The target is a bacterial HTH-type transcriptional regulator.

Target sequence: MSLDRVFKALASEVRREILDALREGPKTTGELVMRFPDLSRFAVMQHLKVLWRARLVVSKKQGRERHNFLNPVPIRQVYERWVTKYEGLWAGALTELKRRAEAACARRGDEVHPTSPGVSLRRETRGGRT

Starting minibinder sequence: GKTLREVTDEYLDEVDELYFEFVDKHPEYDNADSPAGIAYQAAVKALEPYFAKENSPESIARVEALGEKLKAELREEFAILAAQ

Co-folded model of the target and the binder:
């Protein structure tokens, strides 16, 4: 399954509200429709189809009723694919912040002398002479 | 026994099922303005007022008769559309 379907499915406030409602437990389609009095049943059903095709919601027929269940697996896949990348970025930033803080503490006690006291106005001229 | 609201909800779920199964096989009809979409929405519009009606044996009998009629009409319409 493409993660594009998952991202497209999550890009709707109505669909995110449907998912939030299903965190409370399974619901029939009628129970979900009642949560959106400004939408027709057709409109709610179109949102449900997007969620079903993204596998964020699984429907099961129990007797004459259809019950909708939250399936968090595609959200977990998004988390694992993308949050790991951002954790790496944050880990690097935290490592750099720690290095700077330790250098600041060392300056209070025993700072090493700068090697070039006359750090000049070595201005790097932008060479675009046109 | 079942309440009018429960019976109405059951028929709406069955009407939904008929439409979804049909457009899953025939995605060209998966829109509000298609013949299948129009028929589905008409069935929903006929059933939805029963959510507000008084719970009585008479209203339950009415929604049962209406629901079975609407399901039969949708099956026939979808069969005609599938043959095109």
């Amino acid at each position: 399954m493409s993660l594009d379907r998952v991202f497209k499915a999550l890009a709707s406030e109505v669909r995110r509200e449907i998912l939030d409602a299903l965190r409370e437990g399974p619901k029939t389609t009628g129970e979900l429709v009642m949560r959106f009095p400004d939408l027709s049943r057709f409109a709610v059903m179109q949102h449900l189809k997007v969620l079903w095709r993204a596998r964020l919601v699984v429907s099961k027929k129990q007797g004459r009723e259809r019950h909708n269940f939250l399936n968090p697996v595609p959200i977990r896949q998004v988390y694992e694919r993308w949050v790991t990348k951002y954790e790496g970025l944050w880990a690097g930033a935290l490592t750099e912040l720690k290095r700077r803080a330790e250098a600041a503490c060392a300056r209070r006690g025993d700072e090493v002398h700068p090697t070039s006291p006359g750090v000049s106005l070595r201005r790097e001229t932008r060479g675009g002479r046109t | 026994g079942k309440t009018l609201r429960e019976v109405t909800d059951e028929y709406l779920d069955e009407v939904d099922e008929l439409y979804f199964e049909f457009v899953d096989k025939h995605p060209e009809y998966d829109n509000a303005d298609s013949p299948a979409g129009i028929a589905y929405q008409a069935a929903v519009k006929a059933l939805e007022p029963y959510f507000a009606k008084e719970n009585s044996p008479e209203s339950i009998a009415r929604v049962e008769a209406l629901g079975e009629k609407l399901k039969a009409e949708l099956r026939e319409e979808f069969a005609i559309l599938a043959a095109q």

All structures and binding outcomes described here are computed predictions, not laboratory measurements.

If L12Y+D13E is tested, it should come out about level with the starting design, which remains the incumbent. Both swaps sit in the binder's first helix. Y12 rests against target R41, as the leucine does. E13 keeps the hydrogen bond to the backbone of target R66, but trades a salt bridge with R41 for contact with target E65. That bridge appears dispensable here.

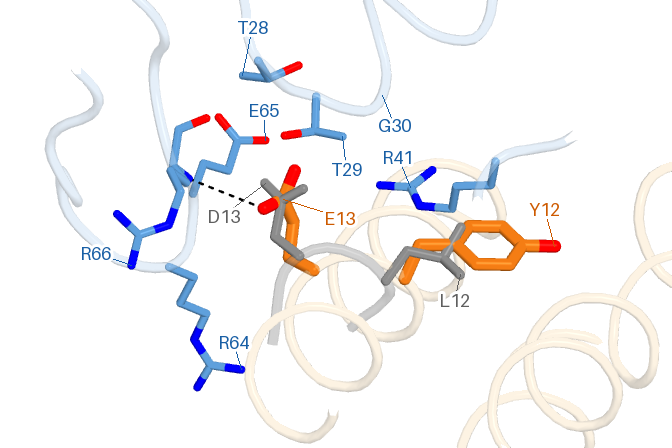
L12Y+D13E near target R41, E65 and R66, with old side chains gray, new ones orange and target residues blue. The close-ups each come from a single predicted structure, whose polar contacts are dashed; the text counts only contacts that most of the models share.

A32W yields a binder predicted to grip the target far less firmly than the incumbent. The binder's A32 lies in a loop against target F42, and with tryptophan there the model finds no reliable pose. A space that suits a methyl group probably cannot hold an indole ring.

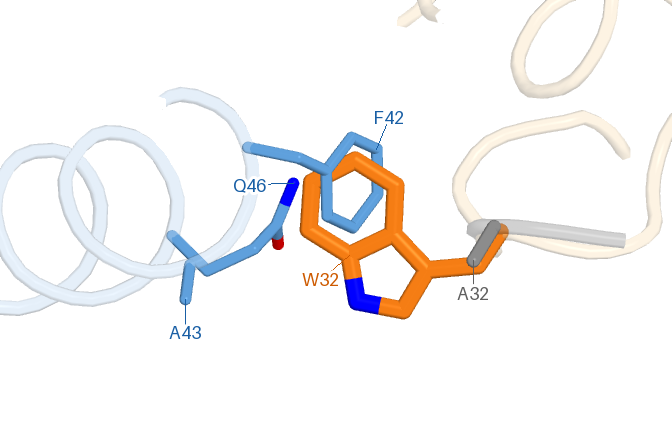
A32W laid onto the incumbent's pose, near target F42, A43 and Q46.

V23D+Q41M on the binder: predicted binding is sharply down against the incumbent. V23, in the first helix, only grazes target K49, while Q41, in the second, leans on target F42. The variant cannot be placed with confidence, and neither swap can be blamed individually.

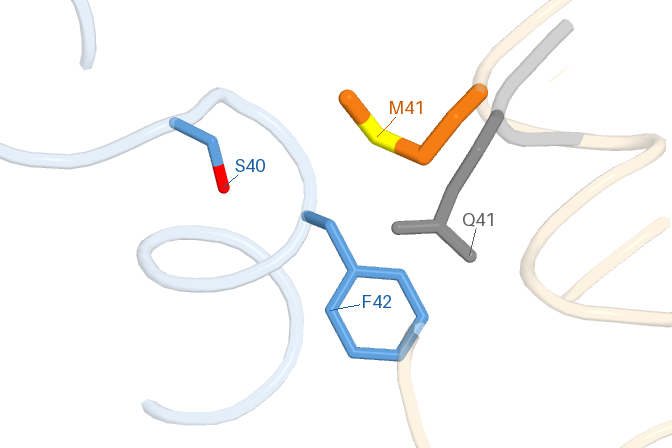
Q41M beside target S40 and F42.

With Q41Y alone, predicted binding suffers badly. The glutamine's contact with target F42 gives way to an uncertain pose. Pairing aromatic rings can be favorable, but tyrosine may be too bulky or rigid for this spot.

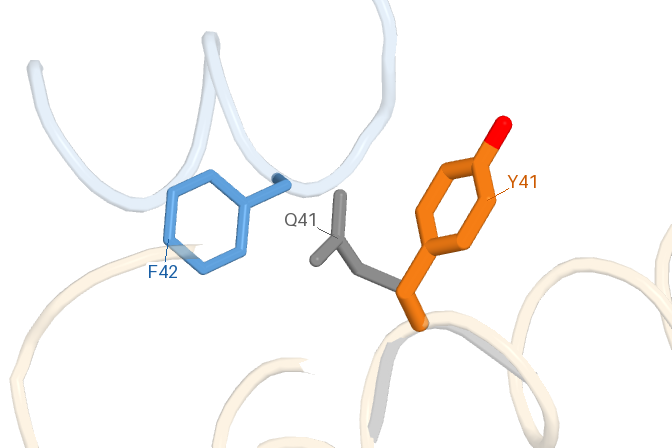
Q41Y laid onto the incumbent's pose, beside target F42.

L12D should, if tested, finish far behind the incumbent. The binder's L12 lies against target R41, and the aspartate variant has no dependable docking. An acid might seem a natural partner for arginine, but this position probably supplies a nonpolar surface for the long side chain to rest on.

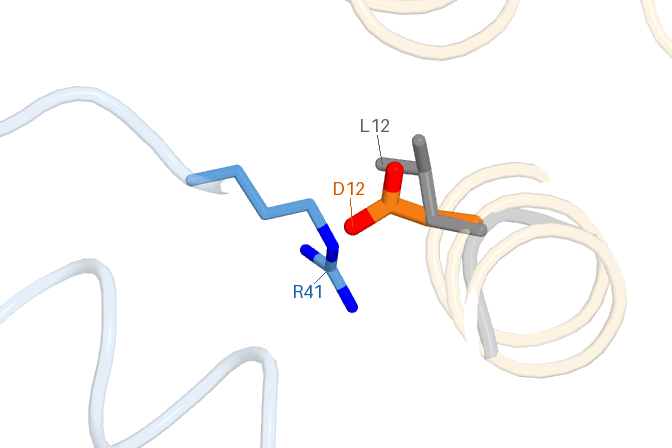
L12D laid onto the incumbent's pose, beside target R41.

D13K gives a binder expected to hold the target much more loosely than the incumbent. The binder's D13 pairs with target R41 and hydrogen-bonds to the backbone of target R66. No trustworthy pose emerges with lysine, plausibly because it brings positive charge into a patch rich in arginine.

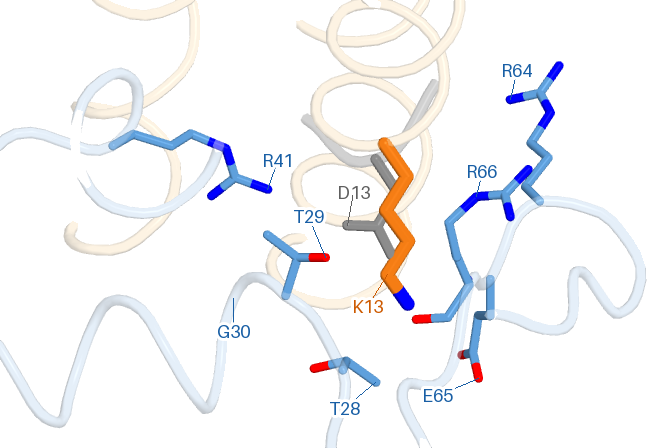
D13K among target R41, R64, E65 and R66.

L12E on the binder: computed binding is far below the incumbent's. Again the leucine that supports target R41 is gone, and the complex is uncertain. Glutamate's extra reach is no remedy, which suggests that the trouble with acids here is their charge or polarity.

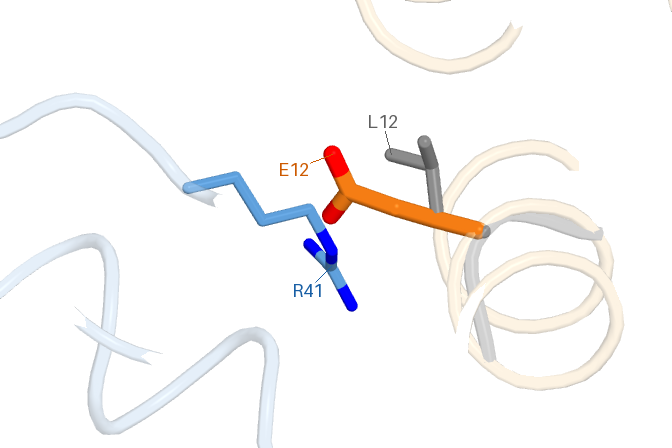
L12E laid onto the incumbent's pose, next to target R41.

As for R5D, predicted binding suffers. R5, early in the binder's first helix, lies against target M34, and the variant has no well-defined pose. A short aspartate probably cannot replace the packing offered by arginine's long side chain.

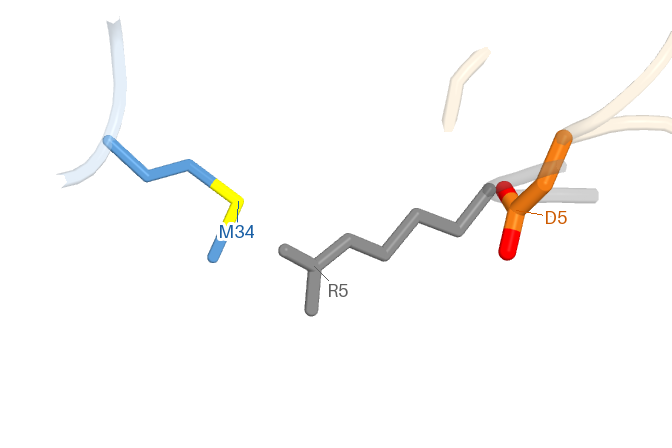
R5D beside target M34.

If F20L is tested, it should come out far ahead, and it becomes the incumbent. In the binder's first helix, leucine touches the same target residues as phenylalanine: M45, K49 and W52. The new contacts arise elsewhere: binder Y19 meets target M45, binder F51 meets target G30, and binder D9 hydrogen-bonds to target T28. The smaller hydrophobic side chain may let the whole binder settle more snugly.

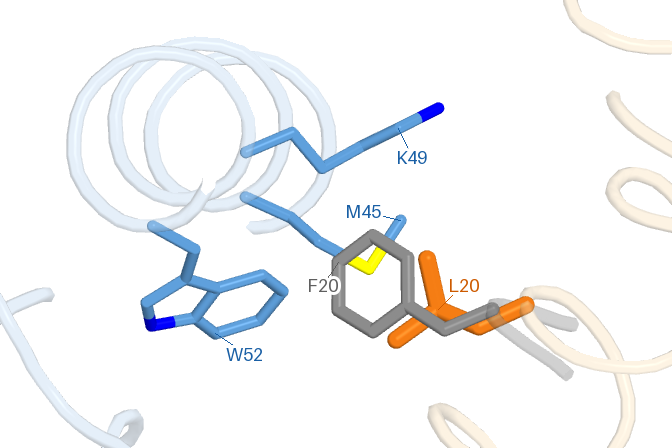
F20L against target M45, K49 and W52.

L20K+A32S yields a binder modelled to grip far less firmly than the new incumbent. K20 keeps contact with target W52 but loses M45 and K49, and binder Y19 also leaves M45. S32 still touches target F42. Target R64 gains bonds to binder Y11 and E68 while losing its salt bridge to binder E10. A positive charge on a hydrophobic patch beside target K49 is a likely problem, though the serine may contribute.

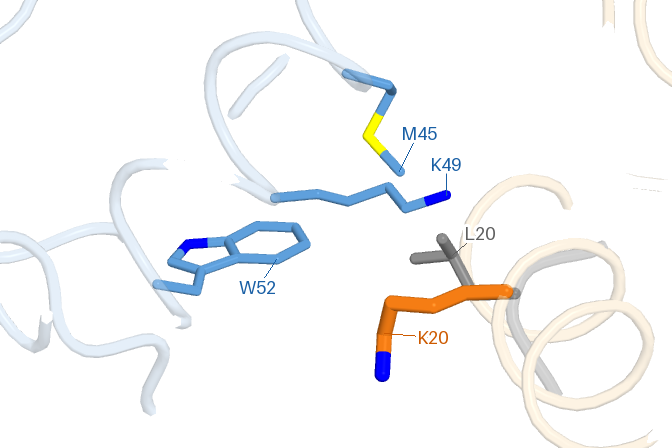
L20K near target M45, K49 and W52.

D16Q+Q41Y on the binder: expected binding is steeply down from the incumbent. D16, in the first helix, forms a salt bridge with target R41 and touches target M45, while binder Q41 meets target F42. The variant has no credible pose. Glutamine cannot make that bridge, but Q41Y is already damaging alone, so the cost of D16Q is unknown.

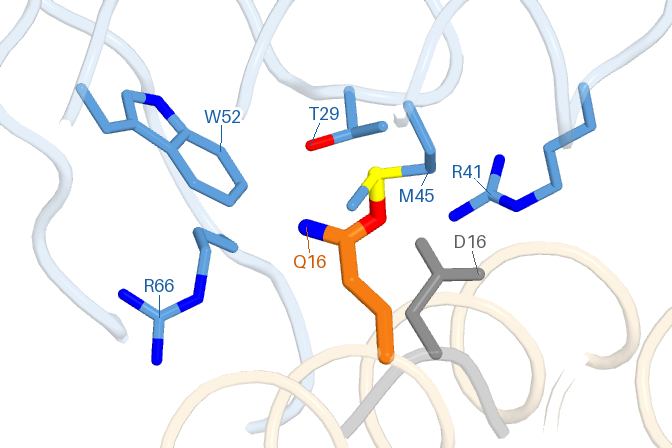
D16Q among target T29, R41, M45, W52 and R66.

In the case of E17D, predicted binding is essentially unaffected, and the incumbent keeps E17. This first-helix glutamate forms a salt bridge with target R66, and aspartate bridges to both R66 and target K61. Binder D30 gains a hydrogen bond to target Q46, while binder F51 leaves target G30. Either acid seems to serve.

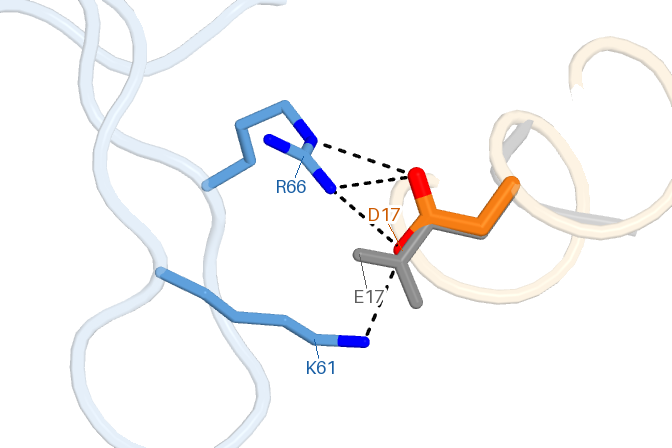
E17D beside target K61 and R66.

Put to the test, D30A should fall far behind the incumbent. The binder's D30 reaches from a loop to form a salt bridge with target K49, and with alanine the model cannot settle on a pose. The charge pair may anchor this loop.

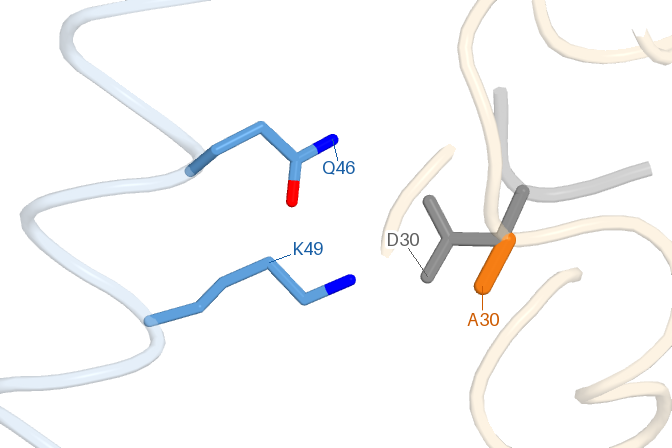
D30A near target Q46 and K49.

Y11E+D13S produces a binder predicted to grip more firmly than the incumbent, and both swaps carry forward. Where binder Y11 only brushes target R64, E11 forms a salt bridge with it. S13 gives up the bridge to target R41, but hydrogen-bonds to the backbone of target R64 as well as R66, and touches target E65. Elsewhere, binder D30 gains a bond to target Q46, while binder D9 and F51 release target T28 and G30. Both the new charge pair and the small hydroxyl group could help, but their contributions cannot be separated.

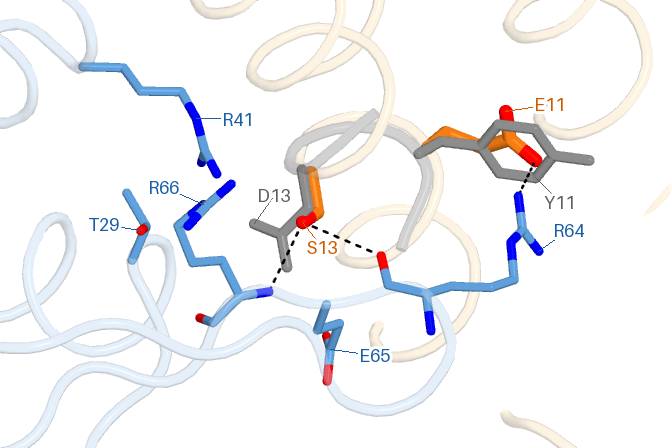
Y11E+D13S among target R41, R64, E65 and R66.

E17Y on the binder: modelled binding is down relative to the incumbent. E17 touches target K61 and pairs with target R66, whereas tyrosine merely lies against R66. Binder Y19 and Y40 also lose target M45, and binder S13 loses target E65. Since aspartate is tolerated here, the missing negative charge is a reasonable explanation.

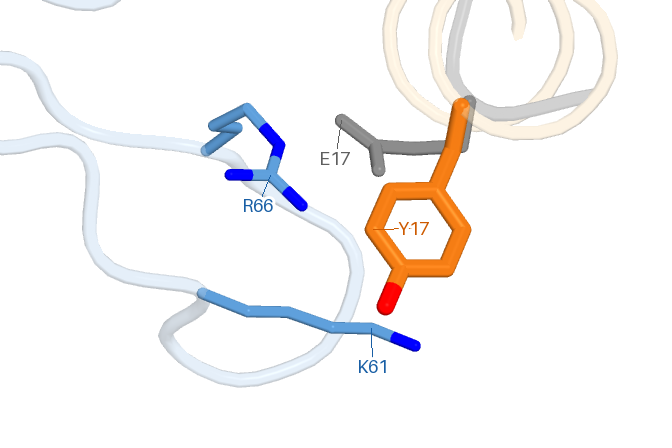
E17Y beside target K61 and R66.

On the matter of D9N, predicted binding improves, and the swap is kept. D9, in the binder's first helix, sits near the like charge of target E65. Neutral asparagine only skims E65 and target G30, and binder F51 gains contact with target M34. Relief of repulsion is the likely reason, although binder E10 now lies close to E65.

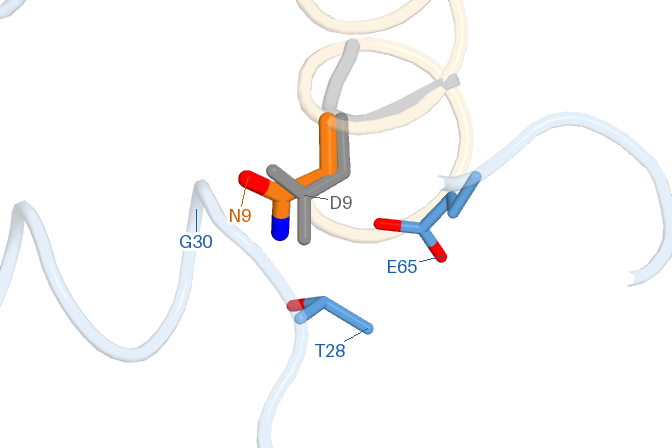
D9N near target T28, G30 and E65.

The best design overall carries D9N+Y11E+D13S+F20L. It is predicted to bind far better than the start, and its interface is modelled with confidence.

Final sequence: GKTLREVTNEELSEVDELYLEFVDKHPEYDNADSPAGIAYQAAVKALEPYFAKENSPESIARVEALGEKLKAELREEFAILAAQ

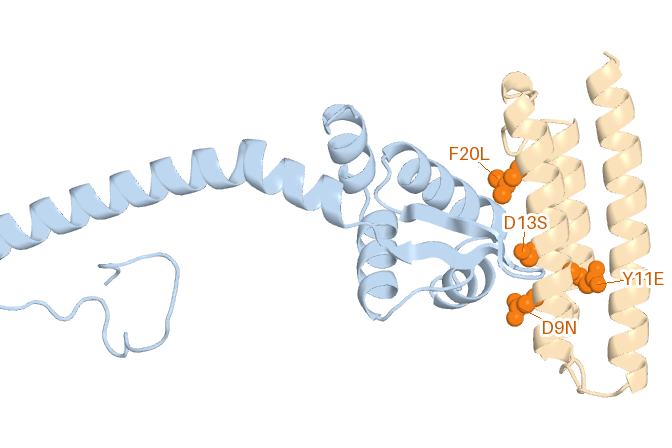
The final complex, with the target pale blue, the binder pale orange and the side chains changed by D9N+Y11E+D13S+F20L as orange spheres.

The predictions favor a binder that meets this target's basic residues with well-placed acids: E10, E11 and E14 at target R64, D16 at target R41, either acid at position 17 for target R66, and D30 at target K49. Near target E65 they favor neutral polar side chains, with asparagine at binder position 9 and, at least alongside E11, serine at 13 to bond with the target backbone.

For packing, they favor leucine at binder position 20 against target M45, K49 and W52, and an uncharged, largely nonpolar residue at 12 against target R41. Binder Y19, A32, Y40 and Q41 surround target F42, where there seems to be little spare room. The binder swaps to avoid, by these predictions, are large aromatics at 32 or 41, acids at 12, aspartate at 5, lysine at 13 and probably at 20, and loss of the acid at 17 or 30.